A tyrosine on the target lay among hydrophobic side chains, its ring and hydroxyl offering a binder both a greasy surface and a hydrogen bond. It belonged to an AcrR family transcriptional regulator from Persicobacter.

The target sequence was: MLMDKQAANKKKIQDTAKHLFLTQGYTKVTMDDIALNLGMSKKTLYKHFKGKYELLAVIIEDFKSRMGDGVNKILNNADLEYPVKLKQMLKFIAVELSDISPILIEDLQRNVPDLWEEINNYKKEAAFNRFSRLIDEGVKNGHVSPNINQPLVVALYASGISNLINADFYSSMPEEMVQQIPSSPSEIFDHMINIIYEGILTEETKKSFHVV

We began with this 93-residue minibinder: SSFSEAEQIFLEFIFEMLIFFFIFLWGDSSSSSSNNRDDWRDYQRLLRALRTVEDDIDEGIRMLEDFLRTTRNNPEARFQAYQILFILRRVRR

Predicted starting complex, target first:
Amino acid sequence: MLMDKQAANKKKIQDTAKHLFLTQGYTKVTMDDIALNLGMSKKTLYKHFKGKYELLAVIIEDFKSRMGDGVNKILNNADLEYPVKLKQMLKFIAVELSDISPILIEDLQRNVPDLWEEINNYKKEAAFNRFSRLIDEGVKNGHVSPNINQPLVVALYASGISNLINADFYSSMPEEMVQQIPSSPSEIFDHMINIIYEGILTEETKKSFHVV
Amino acid sequence: SSFSEAEQIFLEFIFEMLIFFFIFLWGDSSSSSSNNRDDWRDYQRLLRALRTVEDDIDEGIRMLEDFLRTTRNNPEARFQAYQILFILRRVRR
Repeated sequence: MLMDKQAANKKKIQDTAKHLFLTQGYTKVTMDDIALNLGMSKKTLYKHFKGKYELLAVIIEDFKSRMGDGVNKILNNADLEYPVKLKQMLKFIAVELSDISPILIEDLQRNVPDLWEEINNYKKEAAFNRFSRLIDEGVKNGHVSPNINQPLVVALYASGISNLINADFYSSMPEEMVQQIPSSPSEIFDHMINIIYEGILTEETKKSFHVV
Repeated sequence: SSFSEAEQIFLEFIFEMLIFFFIFLWGDSSSSSSNNRDDWRDYQRLLRALRTVEDDIDEGIRMLEDFLRTTRNNPEARFQAYQILFILRRVRR
């Protein structure tokens, strides 16, 4: 059908442009380069995309959609046991992130900072939306306390734990206190996880779960 | 190998935090004090370990432990490795 052929052409254009952007960067790749690589007229290419900015924006949106859809598909697969879901989700994000190119990222940061900032803001919003849905489900199901400040939990986890597993953090503390802190970063991580855990789970849920 | 509902919630929280940090690192490579090319090399080591886990979780764990033993200059990637190890050690049980 004509509509299927136009969708197939859009897909070919996106895949070729994605490859060229990832290998050569955004700035150096032209619409002429994309058309040449496809054996497509420039006129035909412009019927689908007005320029490389729109094309990159569509490629980024496709990546976001595939990331979200892929993780949700694994989580919602009733045929998988939970440990298998976790392994498949970890592999899935590793495969999707393997294609990220420092050449492309550095070029966007340097030469297209407005688009780079828009991409970063969208990624931050998407991450918080996923986290908020998880917490809301936990509250609804009686596992997560409704009284927690969700942004502070994220900040405590992100800034608190990442600093506290570094030995340099303790160099300014009294020696007597440092002696009481585990020397193993893994043990420190586990202890900090238990502190956060005690703060976010309901008392009923904590009775059925123990991290340490 | 079943996990209780509470264990699942906790592991999902850690997993969402892992994704959150990957998204930030992917989007803010300029915040590190180390060389950007070395940072990407370190993240590629993490991603290789993650690709291994479905087929051989013990090898995935070994790769992350080797990463932590040999990498001193990338605190963000090291934090990611500890998060992944936390998940994997519970999945292996």

Every structure and binding effect here was inferred by computation, and none was observed. That tyrosine, Tyr157, met the binder's first and fourth helices. Each variant was compared with the parent sequence, the best design up to that point.

## Position 15

The first mutation took binder phenylalanine 15 to glutamine. Its ring, on helix 1, had rested against the target's Met89, Leu90 and Ile93. The variant was predicted to be a far weaker binder, and no reliable complex emerged. A polar amide was probably a poor substitute in such oily surroundings.

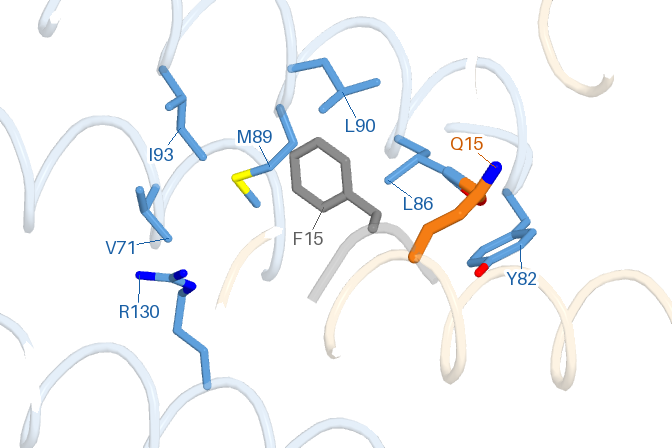
Phenylalanine 15 (gray) to glutamine (orange), with target residues in blue, including Met89, Leu90 and Ile93. Here and below, any dashes link polar atoms that lie close in one sampled model; the text follows the consensus of the predictions, so the two can differ.

## Position 12

Next on helix 1 came glutamate 12 to methionine. The glutamate had hydrogen-bonded to target Tyr82 and lain against Leu134. Predicted affinity rose above that of the parent sequence. Methionine kept both neighbors and reached the target's Leu75 and Met89, suggesting that filling this hydrophobic patch was worth more than the hydrogen bond. We carried it forward.

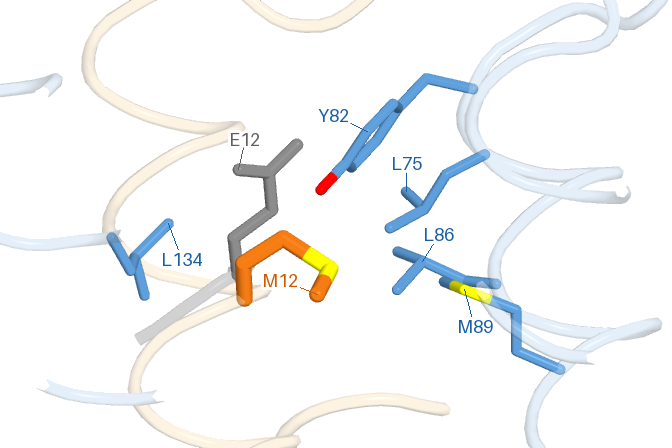
Glutamate 12 to methionine, with target Leu75, Tyr82, Met89 and Leu134.

## Position 91

Valine 91 to leucine altered a helix 4 residue that touched target Pro83, Leu86 and Lys87. The model made this a roughly equivalent binder. Leucine held the first two contacts and lost Lys87, so the extra carbon apparently bought nothing. Valine stayed.

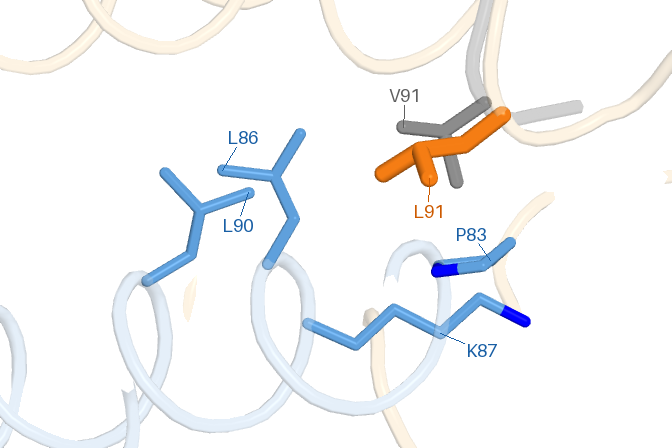
Valine 91 to leucine, with target Pro83, Leu86 and Lys87.

## Position 24

Back on helix 1, we come to phenylalanine 24 to glutamate. The ring had leaned on the target's Lys123 and Lys124. Computed engagement with the target intensified. Glutamate formed a salt bridge with Lys123, and a negative charge plausibly suited this basic spot better than a ring. This variant became the parent sequence.

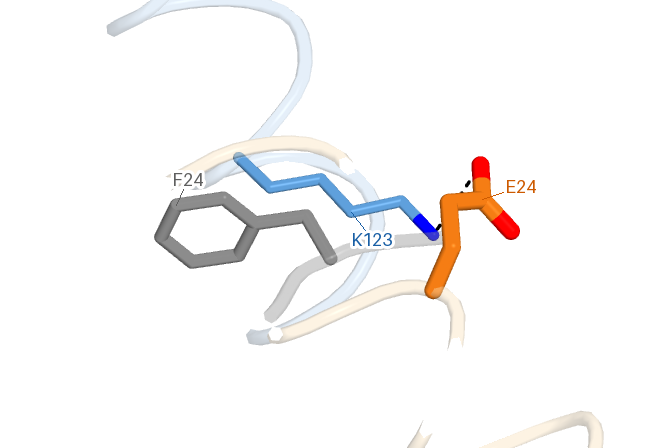
Phenylalanine 24 to glutamate beside target Lys123, with the old binder laid onto the new pose.

## Position 7

Glutamate 7 to glutamine removed a charge early in helix 1, where the side chain had lain against target Phe209. Predicted binding was diminished, and the mutation was dropped. Glutamine only grazed the target's His210. Losing Phe209 may have mattered, though the contacts did not explain why so similar a side chain should let go.

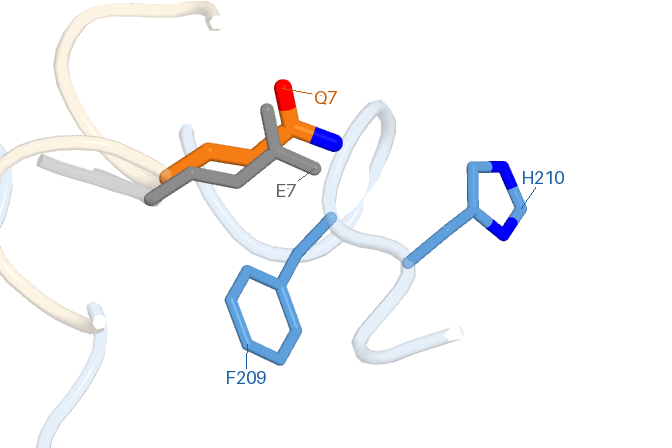
Glutamate 7 to glutamine, with target Phe209 and His210.

## Positions 4, 27 and 75

This variant combined serine 4 to threonine in the opening loop, glycine 27 to glutamate on helix 1, and proline 75 to asparagine on helix 4. The glycine had brushed target Gln109 and Trp116, while the others had no lasting contact. In the model, this was a stronger binder than the parent sequence. Thr4 settled against the target's Phe209, Glu27 lay on Trp116, and Asn75 skimmed Asn166. The added contact may have helped, but no mutation could be credited alone. All three were carried forward.

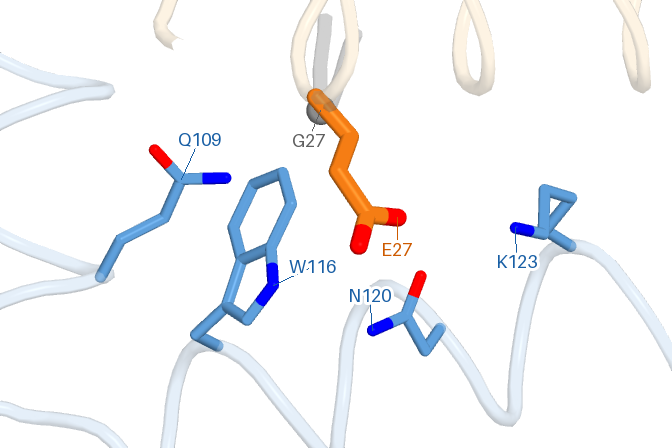
Glycine 27 to glutamate, with target Gln109, Trp116, Asn120 and Lys123.

## Position 87

Isoleucine 87 to phenylalanine enlarged a helix 4 residue that had only lightly met target Leu86 and Leu90. Predicted affinity sank far below that of the parent sequence, with no dependable docking. The ring may have crowded the interface or the binder's own core. Light contact need not mean spare room.

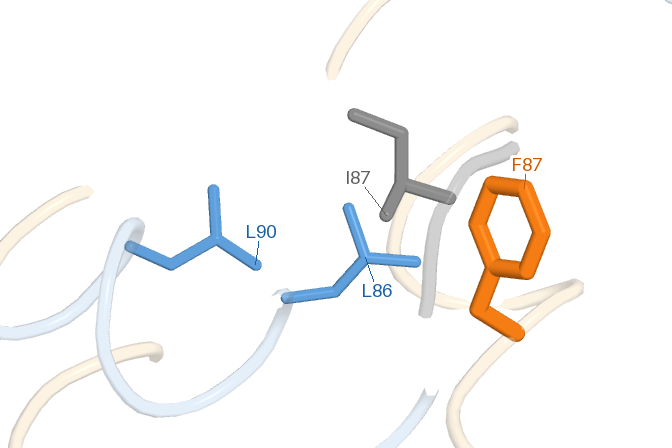
Isoleucine 87 to phenylalanine near target Leu86 and Leu90, with the variant laid onto the earlier design's pose.

## Position 53

On helix 2, valine 53 to asparagine replaced a side chain resting on target Lys87. The result was, by prediction, about as good a binder. Asparagine kept that contact and hydrogen-bonded to the lysine's backbone, but binder Gln44 and Glu54 lost hydrogen bonds to the target. Gains and losses perhaps cancelled, and we kept valine.

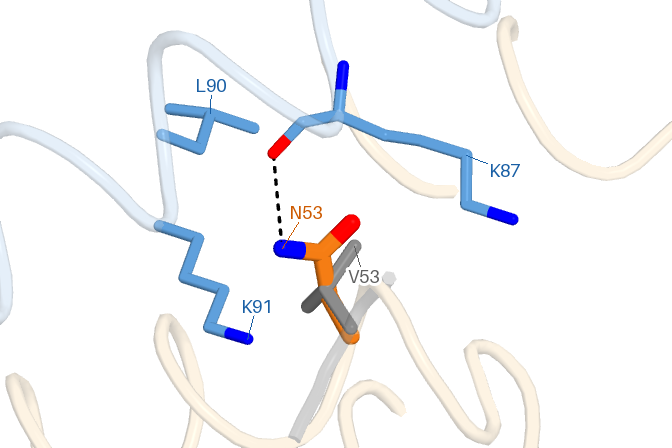
Valine 53 to asparagine, with target Lys87, Leu90 and Lys91.

## Position 23

Isoleucine 23 to serine shortened a helix 1 residue that had lain along target Tyr122 and Lys123. Modelled engagement faded, so isoleucine remained. Ser23 stayed against Lys123 and made a backbone hydrogen bond with it, but no longer reached Tyr122. The new bond probably could not repay the lost nonpolar packing.

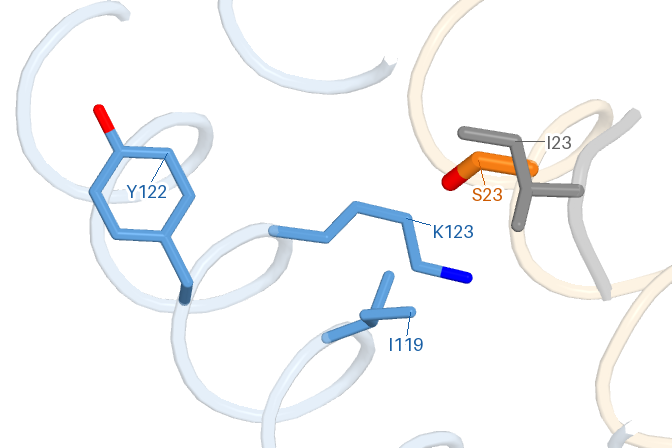
Isoleucine 23 to serine, with target Ile119, Tyr122 and Lys123.

## Positions 3, 27 and 79

Here phenylalanine 3 to lysine, glutamate 27 to arginine and phenylalanine 79 to serine came together. Phe3 had touched target Tyr82 and Pro83, and Glu27 had touched Trp116. Phe79, on helix 4, had nestled among the target's Tyr157, Ile161, Ser162 and Phe189. Predicted binding was greatly diminished, leaving no trustworthy arrangement to inspect. Removing two aromatic rings was a plausible cause, though the charge reversal could also have contributed. None was kept.

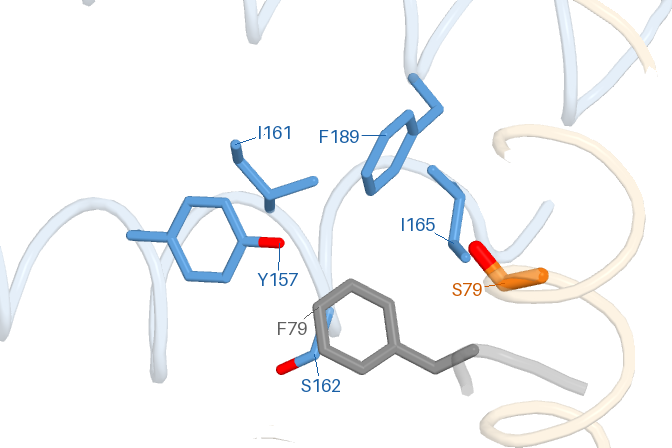
Phenylalanine 79 to serine near target Tyr157, Ile161, Ser162 and Phe189, with the variant laid onto the earlier design's pose.

## Positions 11, 13 and 30

Helix 1 received leucine 11 to valine, phenylalanine 13 to glycine and serine 30 to aspartate. Leu11 had met target Leu86, Phe13 had pressed against Phe131, Val154 and Tyr157, and Ser30 had skirted Ile105, Glu106 and Gln109. The variant was computed to bind far more weakly and was set aside.

Val11 still reached Leu86, and Asp30 contacted Ile105 and Gln109 while hydrogen-bonding to the backbone of Glu106. Gly13, however, scarcely reached the target's Phe131 and Leu134. Glycine can leave a cavity and loosen a helix, which made it a suspect, although this variant could not separate the three mutations.

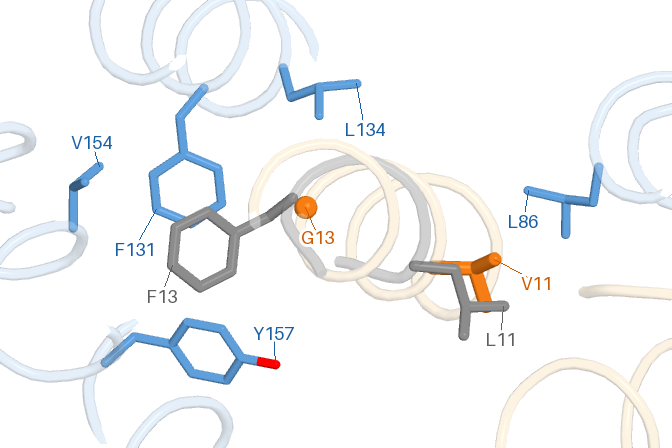
Phenylalanine 13 to glycine and leucine 11 to valine, with target Leu86, Phe131, Leu134, Val154 and Tyr157.

## Position 43

Tyrosine 43 to tryptophan changed a helix 2 residue that hydrogen-bonded to the backbone of target Leu97. Predicted affinity fell below that of the parent sequence. Tryptophan lay against Leu97 without that bond, and neighboring binder Gln44 lost its bond to the backbone of target Ser98. A well-placed hydroxyl seemed more useful than a larger ring, so tyrosine stayed.

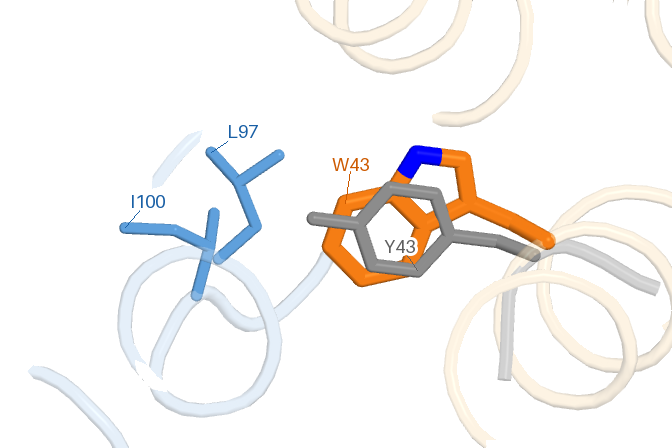
Tyrosine 43 to tryptophan, with target Leu97 and Ile100.

## Position 19

Isoleucine 19 to phenylalanine put a ring where helix 1 met the target's Met67 and Ile93. The mutation made for a much poorer predicted binder and was discarded. Phenylalanine touched the same residues, but binder Ile23 lost target Tyr122, and Glu24 lost its packing against Lys123. The added bulk may have nudged the helix out of place.

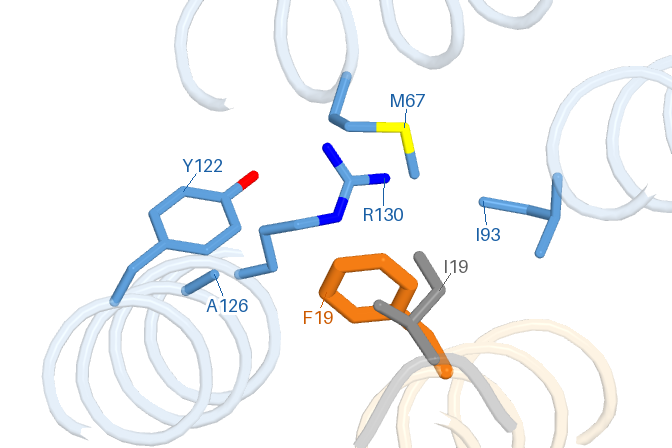
Isoleucine 19 to phenylalanine, with target Met67, Ile93 and Tyr122.

## Position 30

Serine 30 to aspartate now appeared alone, at the residue that had glanced off target Ile105, Glu106 and Gln109. Modelled engagement remained about steady, and serine was retained. This time aspartate found no stable partner. Its neutrality suggested that the earlier triple variant had suffered from the mutations at 11 and 13, singly or together.

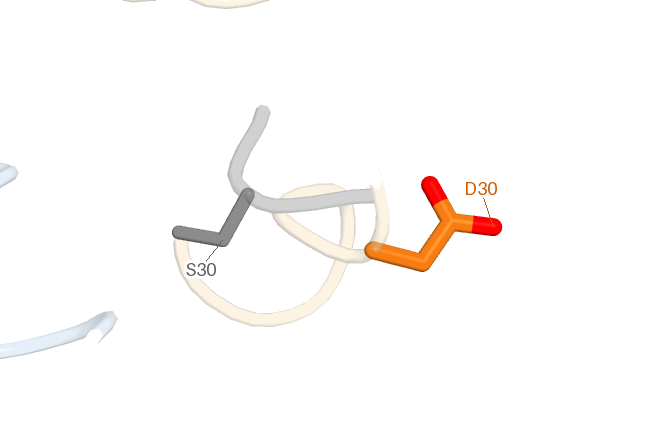
Serine 30 to aspartate, with the old binder laid onto the new pose and no target residue near enough to draw.

## Positions 20, 79 and 83

This variant joined phenylalanine 20 to glutamine, phenylalanine 79 to glutamine and glutamine 83 to isoleucine. Phe20 had rested on target Lys123 and Ala127, and Phe79 in the patch around Tyr157. Gln83 had hydrogen-bonded to Tyr157 and touched Phe189. Predicted binding was sharply diminished, and no credible complex formed. Giving up two rings and a hydrogen bond probably cost too much. Both variants lacking Phe79 fared badly, but neither isolated it.

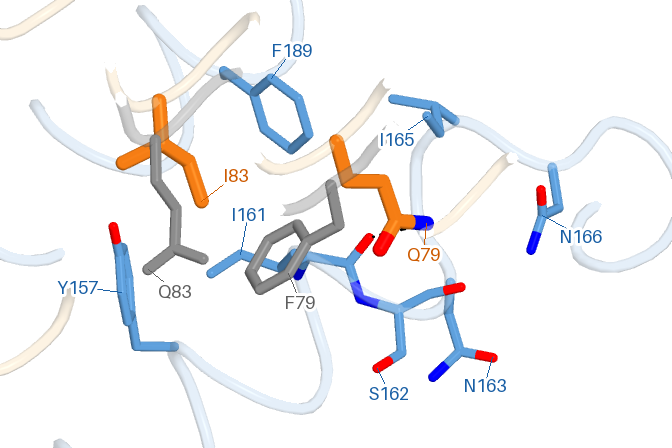
Phenylalanine 79 to glutamine and glutamine 83 to isoleucine, with target Tyr157, Ile161, Ser162 and Phe189.

## What the target asked for

The best design carried Thr4, Met12, Glu24, Glu27 and Asn75. It had a confidently modelled interface and was predicted to bind far better than the starting design.

Its sequence was: SSFTEAEQIFLMFIFEMLIFFFIELWEDSSSSSSNNRDDWRDYQRLLRALRTVEDDIDEGIRMLEDFLRTTRNNNEARFQAYQILFILRRVRR

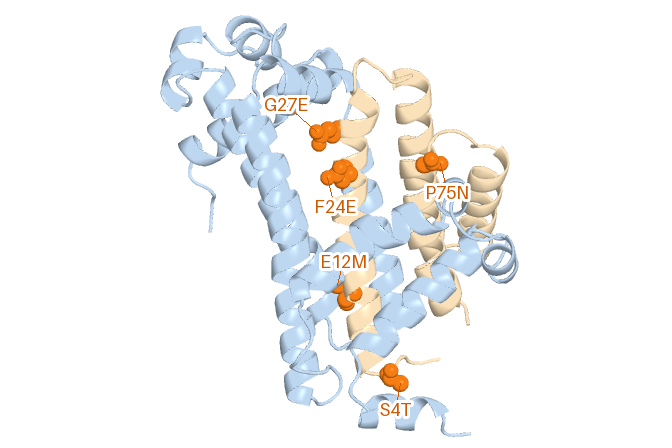
The final complex, with the target pale blue, the binder pale orange and side chains that differ from the start as orange spheres.

The predictions favored a closely fitted, hydrophobic helix 1. That meant phenylalanine at 15 against target Met89, Leu90 and Ile93, methionine at 12 reaching Leu75, and isoleucines at 19 and 23 against Met67 and Tyr122. Binder Phe13 and Phe79 flanked target Tyr157 while Gln83 hydrogen-bonded to it, although these were only ever changed in combination.

Among polar residues, the predictions favored glutamate at 24 opposite target Lys123, glutamate over glutamine at 7, and tyrosine at 43 bonding to the backbone of target Leu97. Positions 30, 53 and 91 tolerated the mutations tried. What the predictions disfavored was a polar side chain at 15 or 23, or a larger ring system at 43, or phenylalanine in place of isoleucine at 19 or 87.